The target is a PepSY domain-containing protein from Pseudomonadota.

Target sequence: MKPYQPVASHVRERLEIAALVAERLDLQWADEVSDQAYMARVEPREVVEQDGRVYLLARDAQGAELRIRLDLIRNLPMPVK

Starting antibody Fv, with the heavy (H:) and light (L:) chains each numbered sequentially: VH: QVQLQESGPGLVKPSETLSLTCTVSGFPVSSYSFHWVRQAPGKGLEWLGVILPSGATHYNTPFTSRLTISVDTSKNQFSLKLSSVTAADTAVYYCARSKSSVIDHWGQGTLVTVSS VL: EIVLTQSPDFQSVTPKEKVTITCRASQSVEKRLHWYQQKPDQSPKLLIKHASTLESGIPSRFSGSGSGTDFTLTINSLEAEDAATYYCQQVYELPFTFGQGTKLEIK

This is the structural model for those sequences.
């Protein structure tokens, strides 16, 4: 598992707003364990804390559930309207 | 069992501050957003604002100068303060929780009357 | 701010009839619209989420449809317990807004 670094509060708030309005985001993020990285349009569902780490729970375009660690997101979240 | 319960004074004098508390239980509060919604007698629902899991707040435009929503996580309580009230603020006040944009539970509501 | 206009404001209906309530948004809200039922002296209750998804525990006579600006709540074969006020809500953007409500009464 990659070392955890807390994110700035405005990053968390932006993702919480996106989940609140169910707004799609184009995200790029690294896998928590492997060397893989991902890029997808996601539907955010909620921001949660699990085991001291903050995650975005979201769905991809196929409806698959995603659990994305906030500190591994590589781009600024941008709303897709 | 999920519970939200509003409490506070039922009567507030004009120009004073309306103060309400929402006590919540039966669920992990850290993953939800909490809303305040009011309903004047015989009227429709009016969204007042929300507090996010991080503690950040967003208010409806007419209320940005008068409304404060806050949380006391040690007591599982969310509070509403509305300053400088007038008779137009007389309403039933509801707290509600949401996840993924969906409000799925509402408190029973508490009537607040603004009168001299 | 997104304005939601419901129609009709009020309707007196006979049991067993099909009832249609509309909600029109001032701009597209995609499918980010929910429907609530409020019986007299009660809190609102979620009926339909995301325009068309029936909430768990809600009778199947309720359904929702629409996307963009035009939405419909349908009650197929109305029952006496459905006498209530119905509200649409958009969650497309802050501030969240509600329609003005549609009151159904039983004849």
């Amino acid at each position: 598992m990659k070392p955890y670094q807390p994110v700035a509060s405005h990053v968390r708030e932006r993702l919480e707003i996106a989940a609140l309005v169910a707004e799609r985001l184009d995200l790029q993020w690294a896998d928590e364990v492997s060397d893989q990285a991902y890029m997808a349009r996601v539907e955010p569902r909620e921001v949660v804390e699990q085991d001291g780490r903050v995650y975005l729970l979201a769905r991809d375009a196929q409806g698959a559930e995603l659990r994305i660690r906030l500190d591994l997101i590589r781009n600024l979240p941008m709303p897709v309207k | 069992q999920v519970q939200l319960q509003e409490s506070g004074p039922g009567l507030v004098k004009p120009s004073e501050t309306l103060s309400l508390t929402c006590t919540v239980s039966g669920f992990p509060v850290s993953s939800y957003s909490f809303h305040w919604v009011r309903q004047a007698p015989g009227k429709g629902l009016e969204w007042l604002g929300v507090i996010l899991p991080s503690g950040a707040t967003h208010y409806n435009t007419p209320f940005t100068s008068r409304l404060t929503i806050s949380v006391d996580t040690s007591k599982n309580q969310f509070s509403l303060k509305l300053s400088s009230v007038t008779a137009a603020d007389t309403a039933v006040y509801y707290c509600a929780r949401s996840k993924s944009s969906v409000i799925d539970h509402w408190g029973q509501g508490t009537l607040v009357t603004v009168s001299s | 701010e997104i304005v939601l206009t419901q129609s009709p404001d009020f309707q007196s209906v006979t049991p067993k009839e099909k009832v249609t309530i509309t909600c029109r948004a001032s701009q597209s809200v995609e499918k980010r619209l929910h429907w609530y039922q409020q019986k007299p002296d009660q809190s609102p209750k979620l009926l339909i989420k995301h325009a068309s998804t029936l909430e768990s525990g809600i009778p199947s006579r309720f359904s929702g449809s629409g996307s963009g600006t035009d939405f419909t709540l349908t009650i197929n074969s109305l029952e006496a317990e459905d006498a209530a006020t119905y509200y649409c809500q958009q969650v497309y953007e802050l501030p969240f807004t509600f329609g003005q409500g549609t009151k159904l009464e039983i004849k």

Every structure and binding outcome here comes from prediction, and none has been measured.

Round 1 makes the substitution H:S101M, which is strongly disfavored by the calculation. The original serine, in CDR-H3, only grazes A19 and L20 on a target helix. With methionine there, the antibody cannot be placed reliably on the target, perhaps because the longer side chain has too little room. The starting design remains the running best.

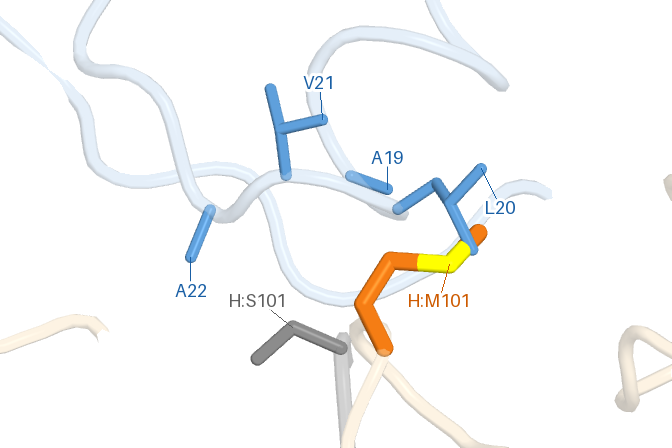
H:S101M is laid onto the earlier pose, with the old side chain in gray, the new one in orange and target residues A19, L20, V21 and A22 in blue. Only one of the repeated predictions is pictured each time, with dashes for its possible hydrogen bonds; a bond that most other predictions lack is treated as absent in the text.

Round 2 tries H:H35I, and the calculation favors it. This CDR-H1 histidine makes only marginal contact with target L20, and isoleucine has no consistent target contact at all. The contacts therefore do not explain the gain, although a nonpolar side chain might sit better within the antibody itself. H:H35I is carried forward in the running best.

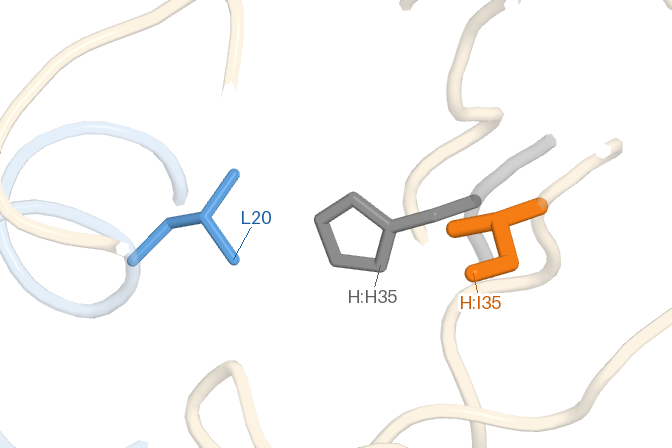
H:H35I is shown with target L20.

In round 3, L:V91I is disfavored. The CDR-L3 valine brushes target L20 and V21, while isoleucine, one carbon larger, rests against V21. Elsewhere H:V50 gains contact with L20, but L:L94 loses its own, and the salt bridges from H:K99 to target E46 and from L:E30 to target R24 disappear. Those losses seem to outweigh the closer local fit, and the running best keeps its valine.

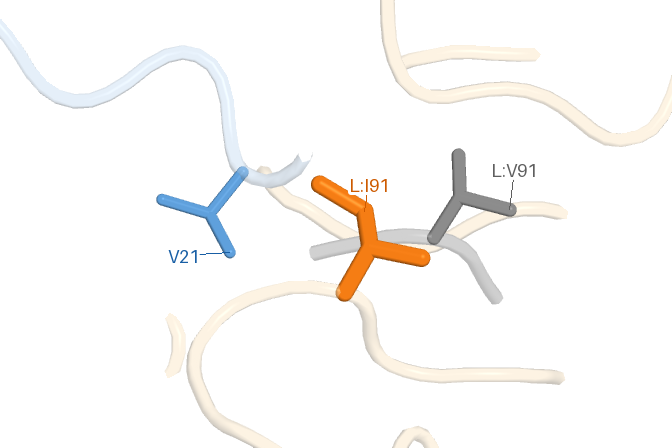
L:V91I is shown beside target V21.

Round 4 brings H:S100G, which the calculation disfavors by a wide margin. Serine at this CDR-H3 position hydrogen-bonds to the backbone of R45, on a target strand. Glycine loses that bond and merely skims target A19 and L20, and the H:K99 and L:E30 salt bridges go too. Removing the hydroxyl and making the loop more flexible could both contribute. Serine stays.

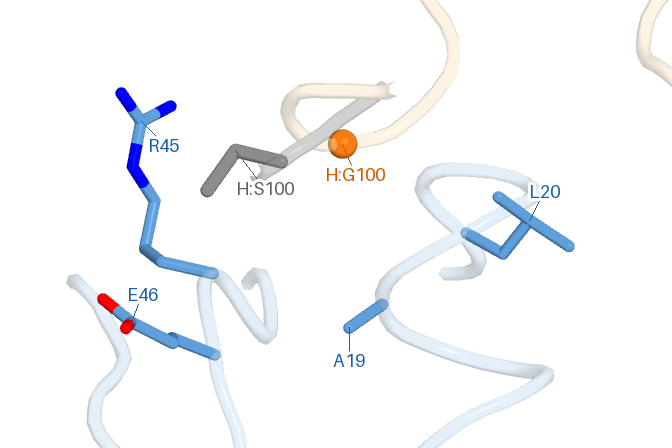
H:S100G appears with target A19, L20, R45 and E46.

With H:A56G in round 5, the result is essentially unchanged. The alanine methyl group in CDR-H2 lies against target E13, and glycine keeps only a trace of that contact. This small patch of packing apparently contributes little. The running best retains alanine.

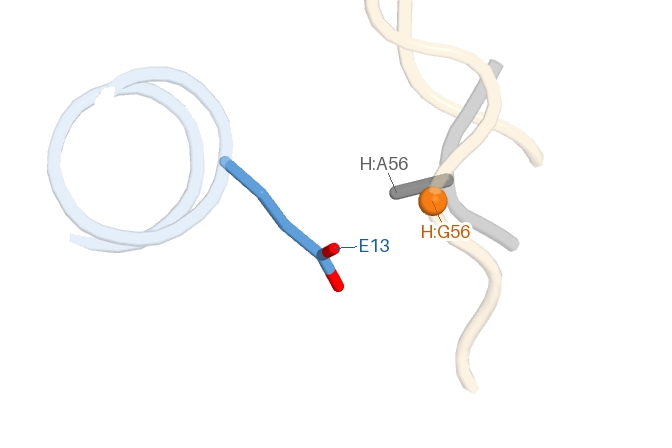
H:A56G is shown next to target E13.

Round 6 tests L:R32W, and it is heavily disfavored. The CDR-L1 arginine hydrogen-bonds to the backbone of target L20 and lies along V21 and A22. Arginine suits the end of a helix, where its flexible stem can cover nonpolar groups while its tip reaches an exposed carbonyl. A rigid tryptophan probably cannot do both, and the variant yields no dependable model of the complex, so it is dropped.

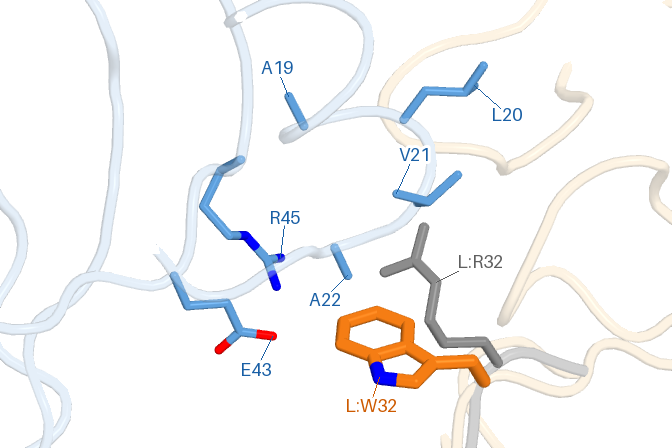
L:R32W is shown among target residues including L20, V21, A22 and R45.

Round 7 combines H:P53H/H:S54A, a pair strongly disfavored by the calculation. In CDR-H2, the proline lightly touches target E16, while the serine leans on R12 and hydrogen-bonds to E16 through both its backbone and its side chain. After the change, the antibody's position is uncertain. Losing a hydroxyl that suits the glutamate is a plausible cause, but so is trading a loop-stiffening proline for a bulkier histidine. Neither substitution is kept.

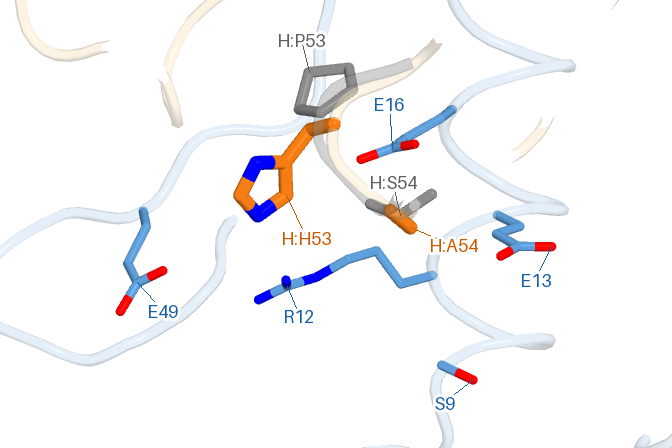
H:P53H/H:S54A is shown with target residues including R12, E13 and E16.

The substitution in round 8, H:K99R, is disfavored. Both lysine and arginine form a salt bridge from CDR-H3 to target E46, but arginine also brings its positive charge close to target R45. That repulsion may explain the result, which comes despite new contacts: H:V50 meets target L20, and H:S101 touches V21 and forms a backbone-to-backbone hydrogen bond with L20. Lysine is retained.

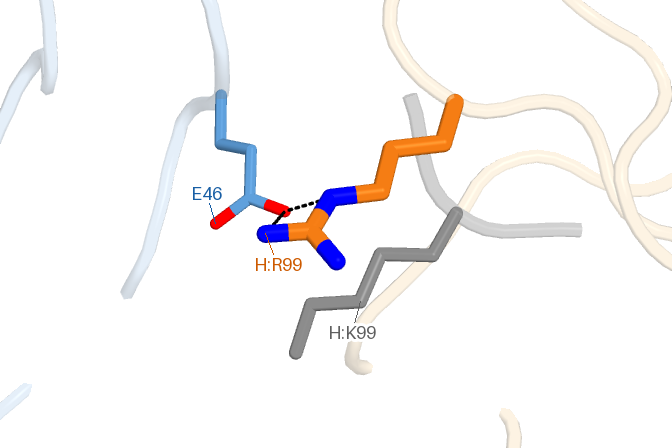
H:K99R is drawn with target E46.

Round 9 tries L:R32V, and the calculation disfavors it. Valine cannot replace the arginine's hydrogen bond to the target L20 backbone, and the packing along V21 and A22 shrinks to a glancing contact with V21. L:L94 also loses contact with L20. New interactions from H:V50 to target L20 and H:H58 to target E13 evidently do not compensate. Together with round 6, this suggests that the position needs arginine's reach and polar tip more than nonpolar surface, and arginine stays.

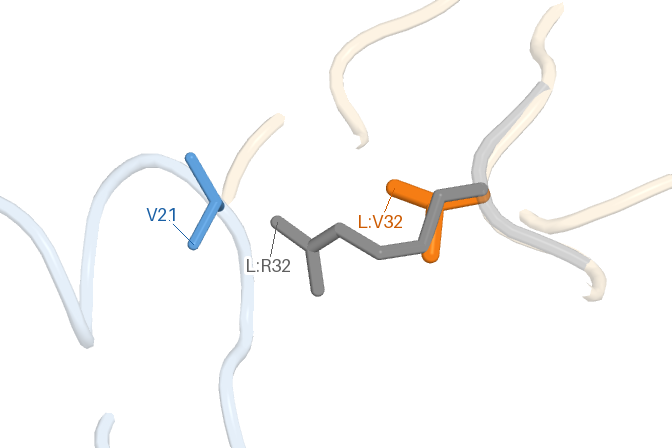
L:R32V is shown near target V21, with the old binder laid onto the new pose.

In round 10, H:S54A/L:L94Y is sharply disfavored. It removes the serine hydroxyl that bonds to target E16 and replaces a CDR-L3 leucine nestled against target L20 and V21. No trustworthy arrangement of the complex emerges, and this round alone cannot divide the blame between the two substitutions. The running best is unchanged.

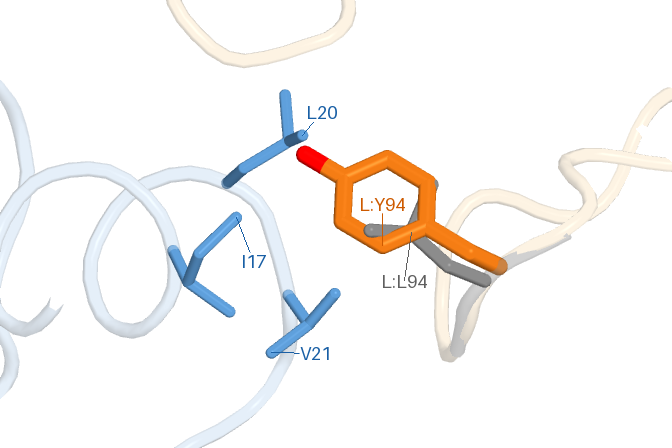
The L:L94Y substitution of this pair is laid onto the earlier pose beside target I17, L20 and V21.

Round 11 takes L:L94Y alone, and the calculation strongly disfavors it. Leucine's contacts with target L20 and V21 again give way to an unresolved binding mode, this time with H:S54 intact. Tyrosine is thus enough to cause the trouble, possibly because its long, polar-tipped ring fits this aliphatic patch poorly. The separate cost of H:S54A remains unknown, and leucine is kept.

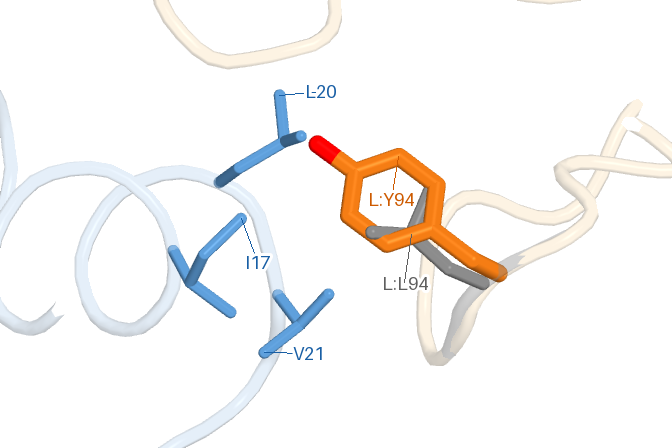
L:L94Y is overlaid on the earlier pose with target I17, L20 and V21.

Round 12 introduces H:P28S/L:E93Q, which is neither favored nor disfavored. Position H:28, in CDR-H1, has no lasting target contact as either proline or serine. Position L:93, in CDR-L3, just brushes target V21 whether it is charged or neutral. Both appear peripheral enough to tolerate these changes, which are not carried forward.

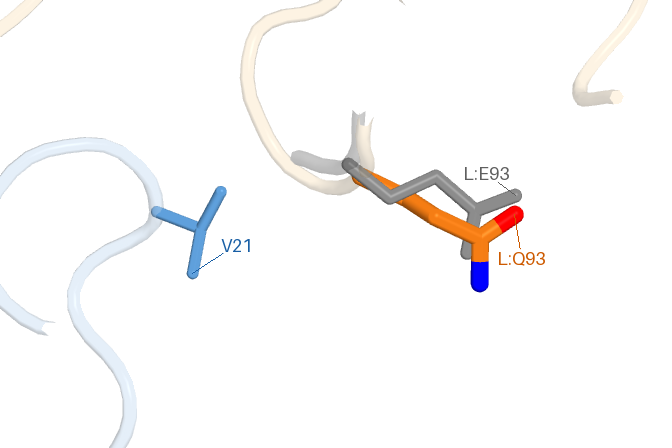
L:E93Q is shown alongside target V21.

For round 13 the pair is H:S101R/L:E93R, and it is disfavored by a large margin. The serine and glutamate make only faint contact with target L20 and V21, respectively, yet with two arginines the prediction cannot settle on a placement. Crowding at H:101 would agree with round 1, although the charge reversal at L:93 may matter too. The pair is set aside.

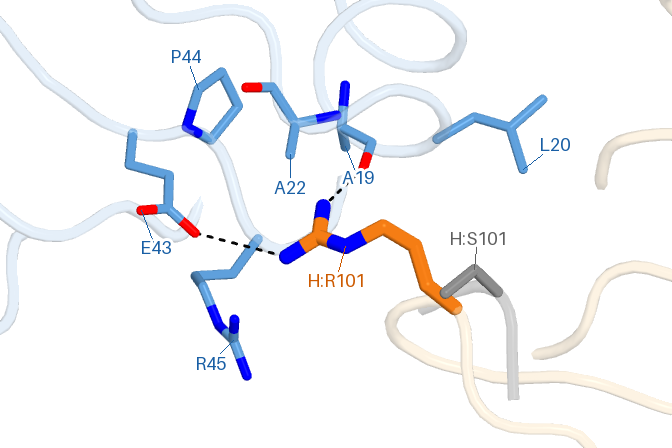
H:S101R is shown amid target residues including A19, L20, A22 and R45.

Round 14 makes H:S33P, which is favored by the calculation. The CDR-H1 serine has no consistent target contact, whereas proline sets its nonpolar ring against target L20. The antibody also shifts: H:Y32 meets target E46, H:H58 hydrogen-bonds to E13, and H:S100 rests against R45. The H:K99 and L:E30 salt bridges are lost, so they appear dispensable in this pose. Better cover for the leucine and a stiffer loop are both plausible reasons for the gain. H:S33P joins H:H35I in the running best.

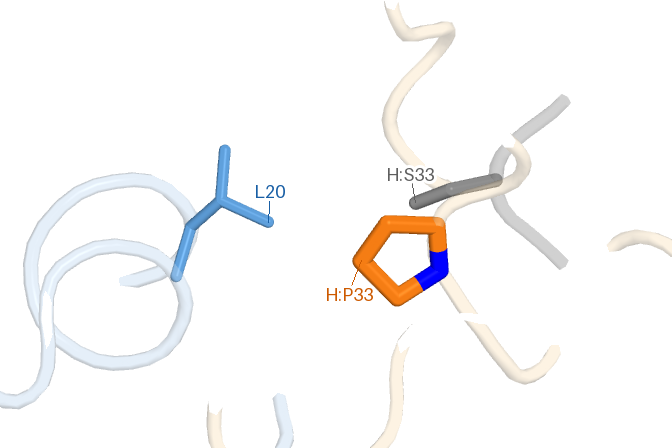
H:S33P is drawn beside target L20.

Round 15 pairs H:F34G/L:V91I, and the calculation favors the combination. Neither phenylalanine nor glycine at H:34, in CDR-H1, holds a contact with the target. At L:91, a light touch on target L20 and V21 becomes firmer packing against V21. Meanwhile H:S100 loses its packing against target R45, and L:R32 loses a hydrogen bond it was by now making to the V21 backbone.

Since L:V91I alone is disfavored in round 3, isoleucine cannot simply take the credit. The glycine may help indirectly, or the pose that comes with H:S33P may accommodate isoleucine better. Both substitutions enter the running best.

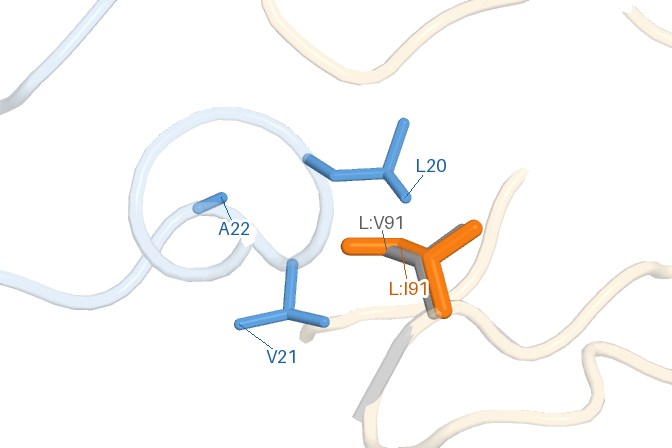
L:V91I is shown with target L20, V21 and A22.

In round 16, H:A56Y/L:R32W is strongly disfavored. Beforehand, the alanine sits against target E13 and the arginine against target E23. With both replaced by large aromatic residues, the complex has no reliable predicted geometry. L:R32W does similar harm alone in round 6, so this says little about tyrosine at H:56. Neither is adopted.

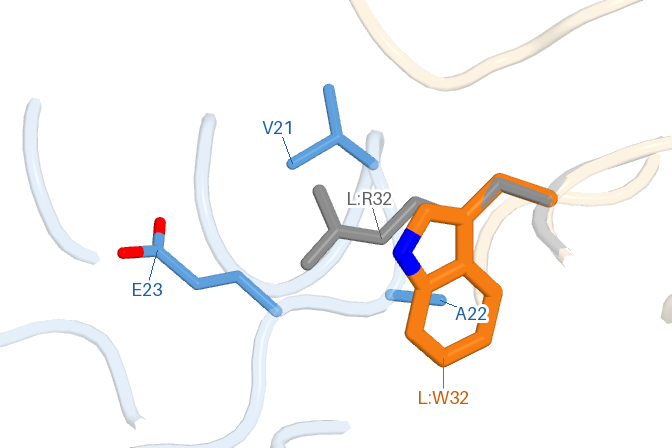
L:R32W is laid onto the earlier pose near target V21, A22 and E23.

Round 17 tests L:L94W, which the calculation heavily disfavors. Leucine contacts target L20, while tryptophan contacts V21 instead, and the antibody moves. H:L52 picks up target I17, but H:Y32 leaves E46. H:S54 gains packing and a hydrogen bond with target E13 while giving up its R12 contact and its backbone hydrogen bond to E16. As with tyrosine, the ring seems too large for this site, and leucine stays.

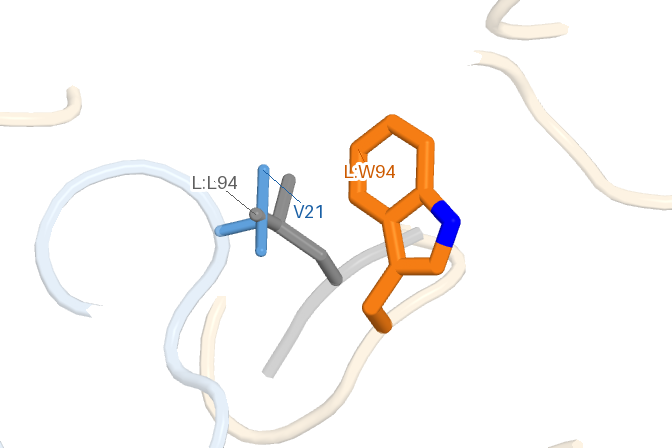
L:L94W is shown by target V21, with the old binder laid onto the new pose.

The best design overall is the one from round 15, carrying H:S33P/H:F34G/H:H35I/L:V91I. It is strongly favored over the start, and its interface is predicted with confidence.

Its sequence: VH: QVQLQESGPGLVKPSETLSLTCTVSGFPVSSYPGIWVRQAPGKGLEWLGVILPSGATHYNTPFTSRLTISVDTSKNQFSLKLSSVTAADTAVYYCARSKSSVIDHWGQGTLVTVSS VL: EIVLTQSPDFQSVTPKEKVTITCRASQSVEKRLHWYQQKPDQSPKLLIKHASTLESGIPSRFSGSGSGTDFTLTINSLEAEDAATYYCQQIYELPFTFGQGTKLEIK

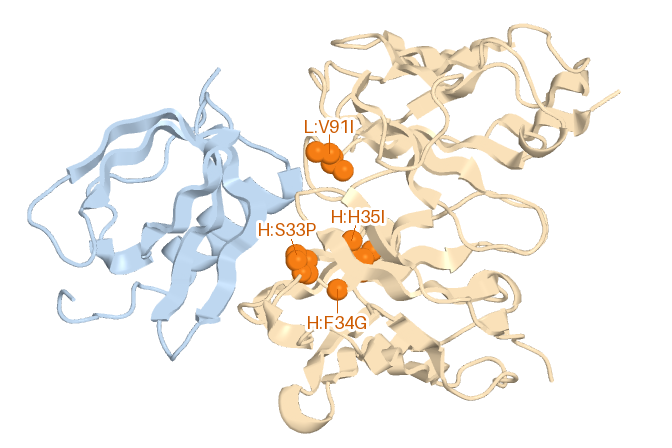
The whole final complex is shown with the target in pale blue, the binder in pale orange and the side chains that differ from the start as orange spheres.

For this target, the predictions favor a binder that surrounds the helix residues L20 and V21 with closely fitted nonpolar side chains. H:P33 and L:L94 cover L20, L:I91 covers V21, and L:F96 touches both. Isoleucine at L:91 is favored only in the company of H:G34 and H:P33, while isoleucine at H:35 helps without a direct contact.

Around that patch, the models favor well-placed hydrogen-bonding groups. On the helix, H:S54 bonds to target E16, with H:L52 and H:P53 packed alongside, and H:H58 bonds to target E13. On the strand, H:S100 bonds to target R45 and E46, and H:Y32 lies against E46. Beside the target loop at A22 and E23, the preferred residues among those tried are a small serine at H:101 and a long, flexible arginine at L:32.

The predictions argue against large aromatic rings at L:94, tryptophan or valine at L:32, long side chains at H:101, glycine at H:100, and an arginine at H:99 that approaches target R45. Replacing H:S54 also looks risky, though the evidence comes only from paired substitutions.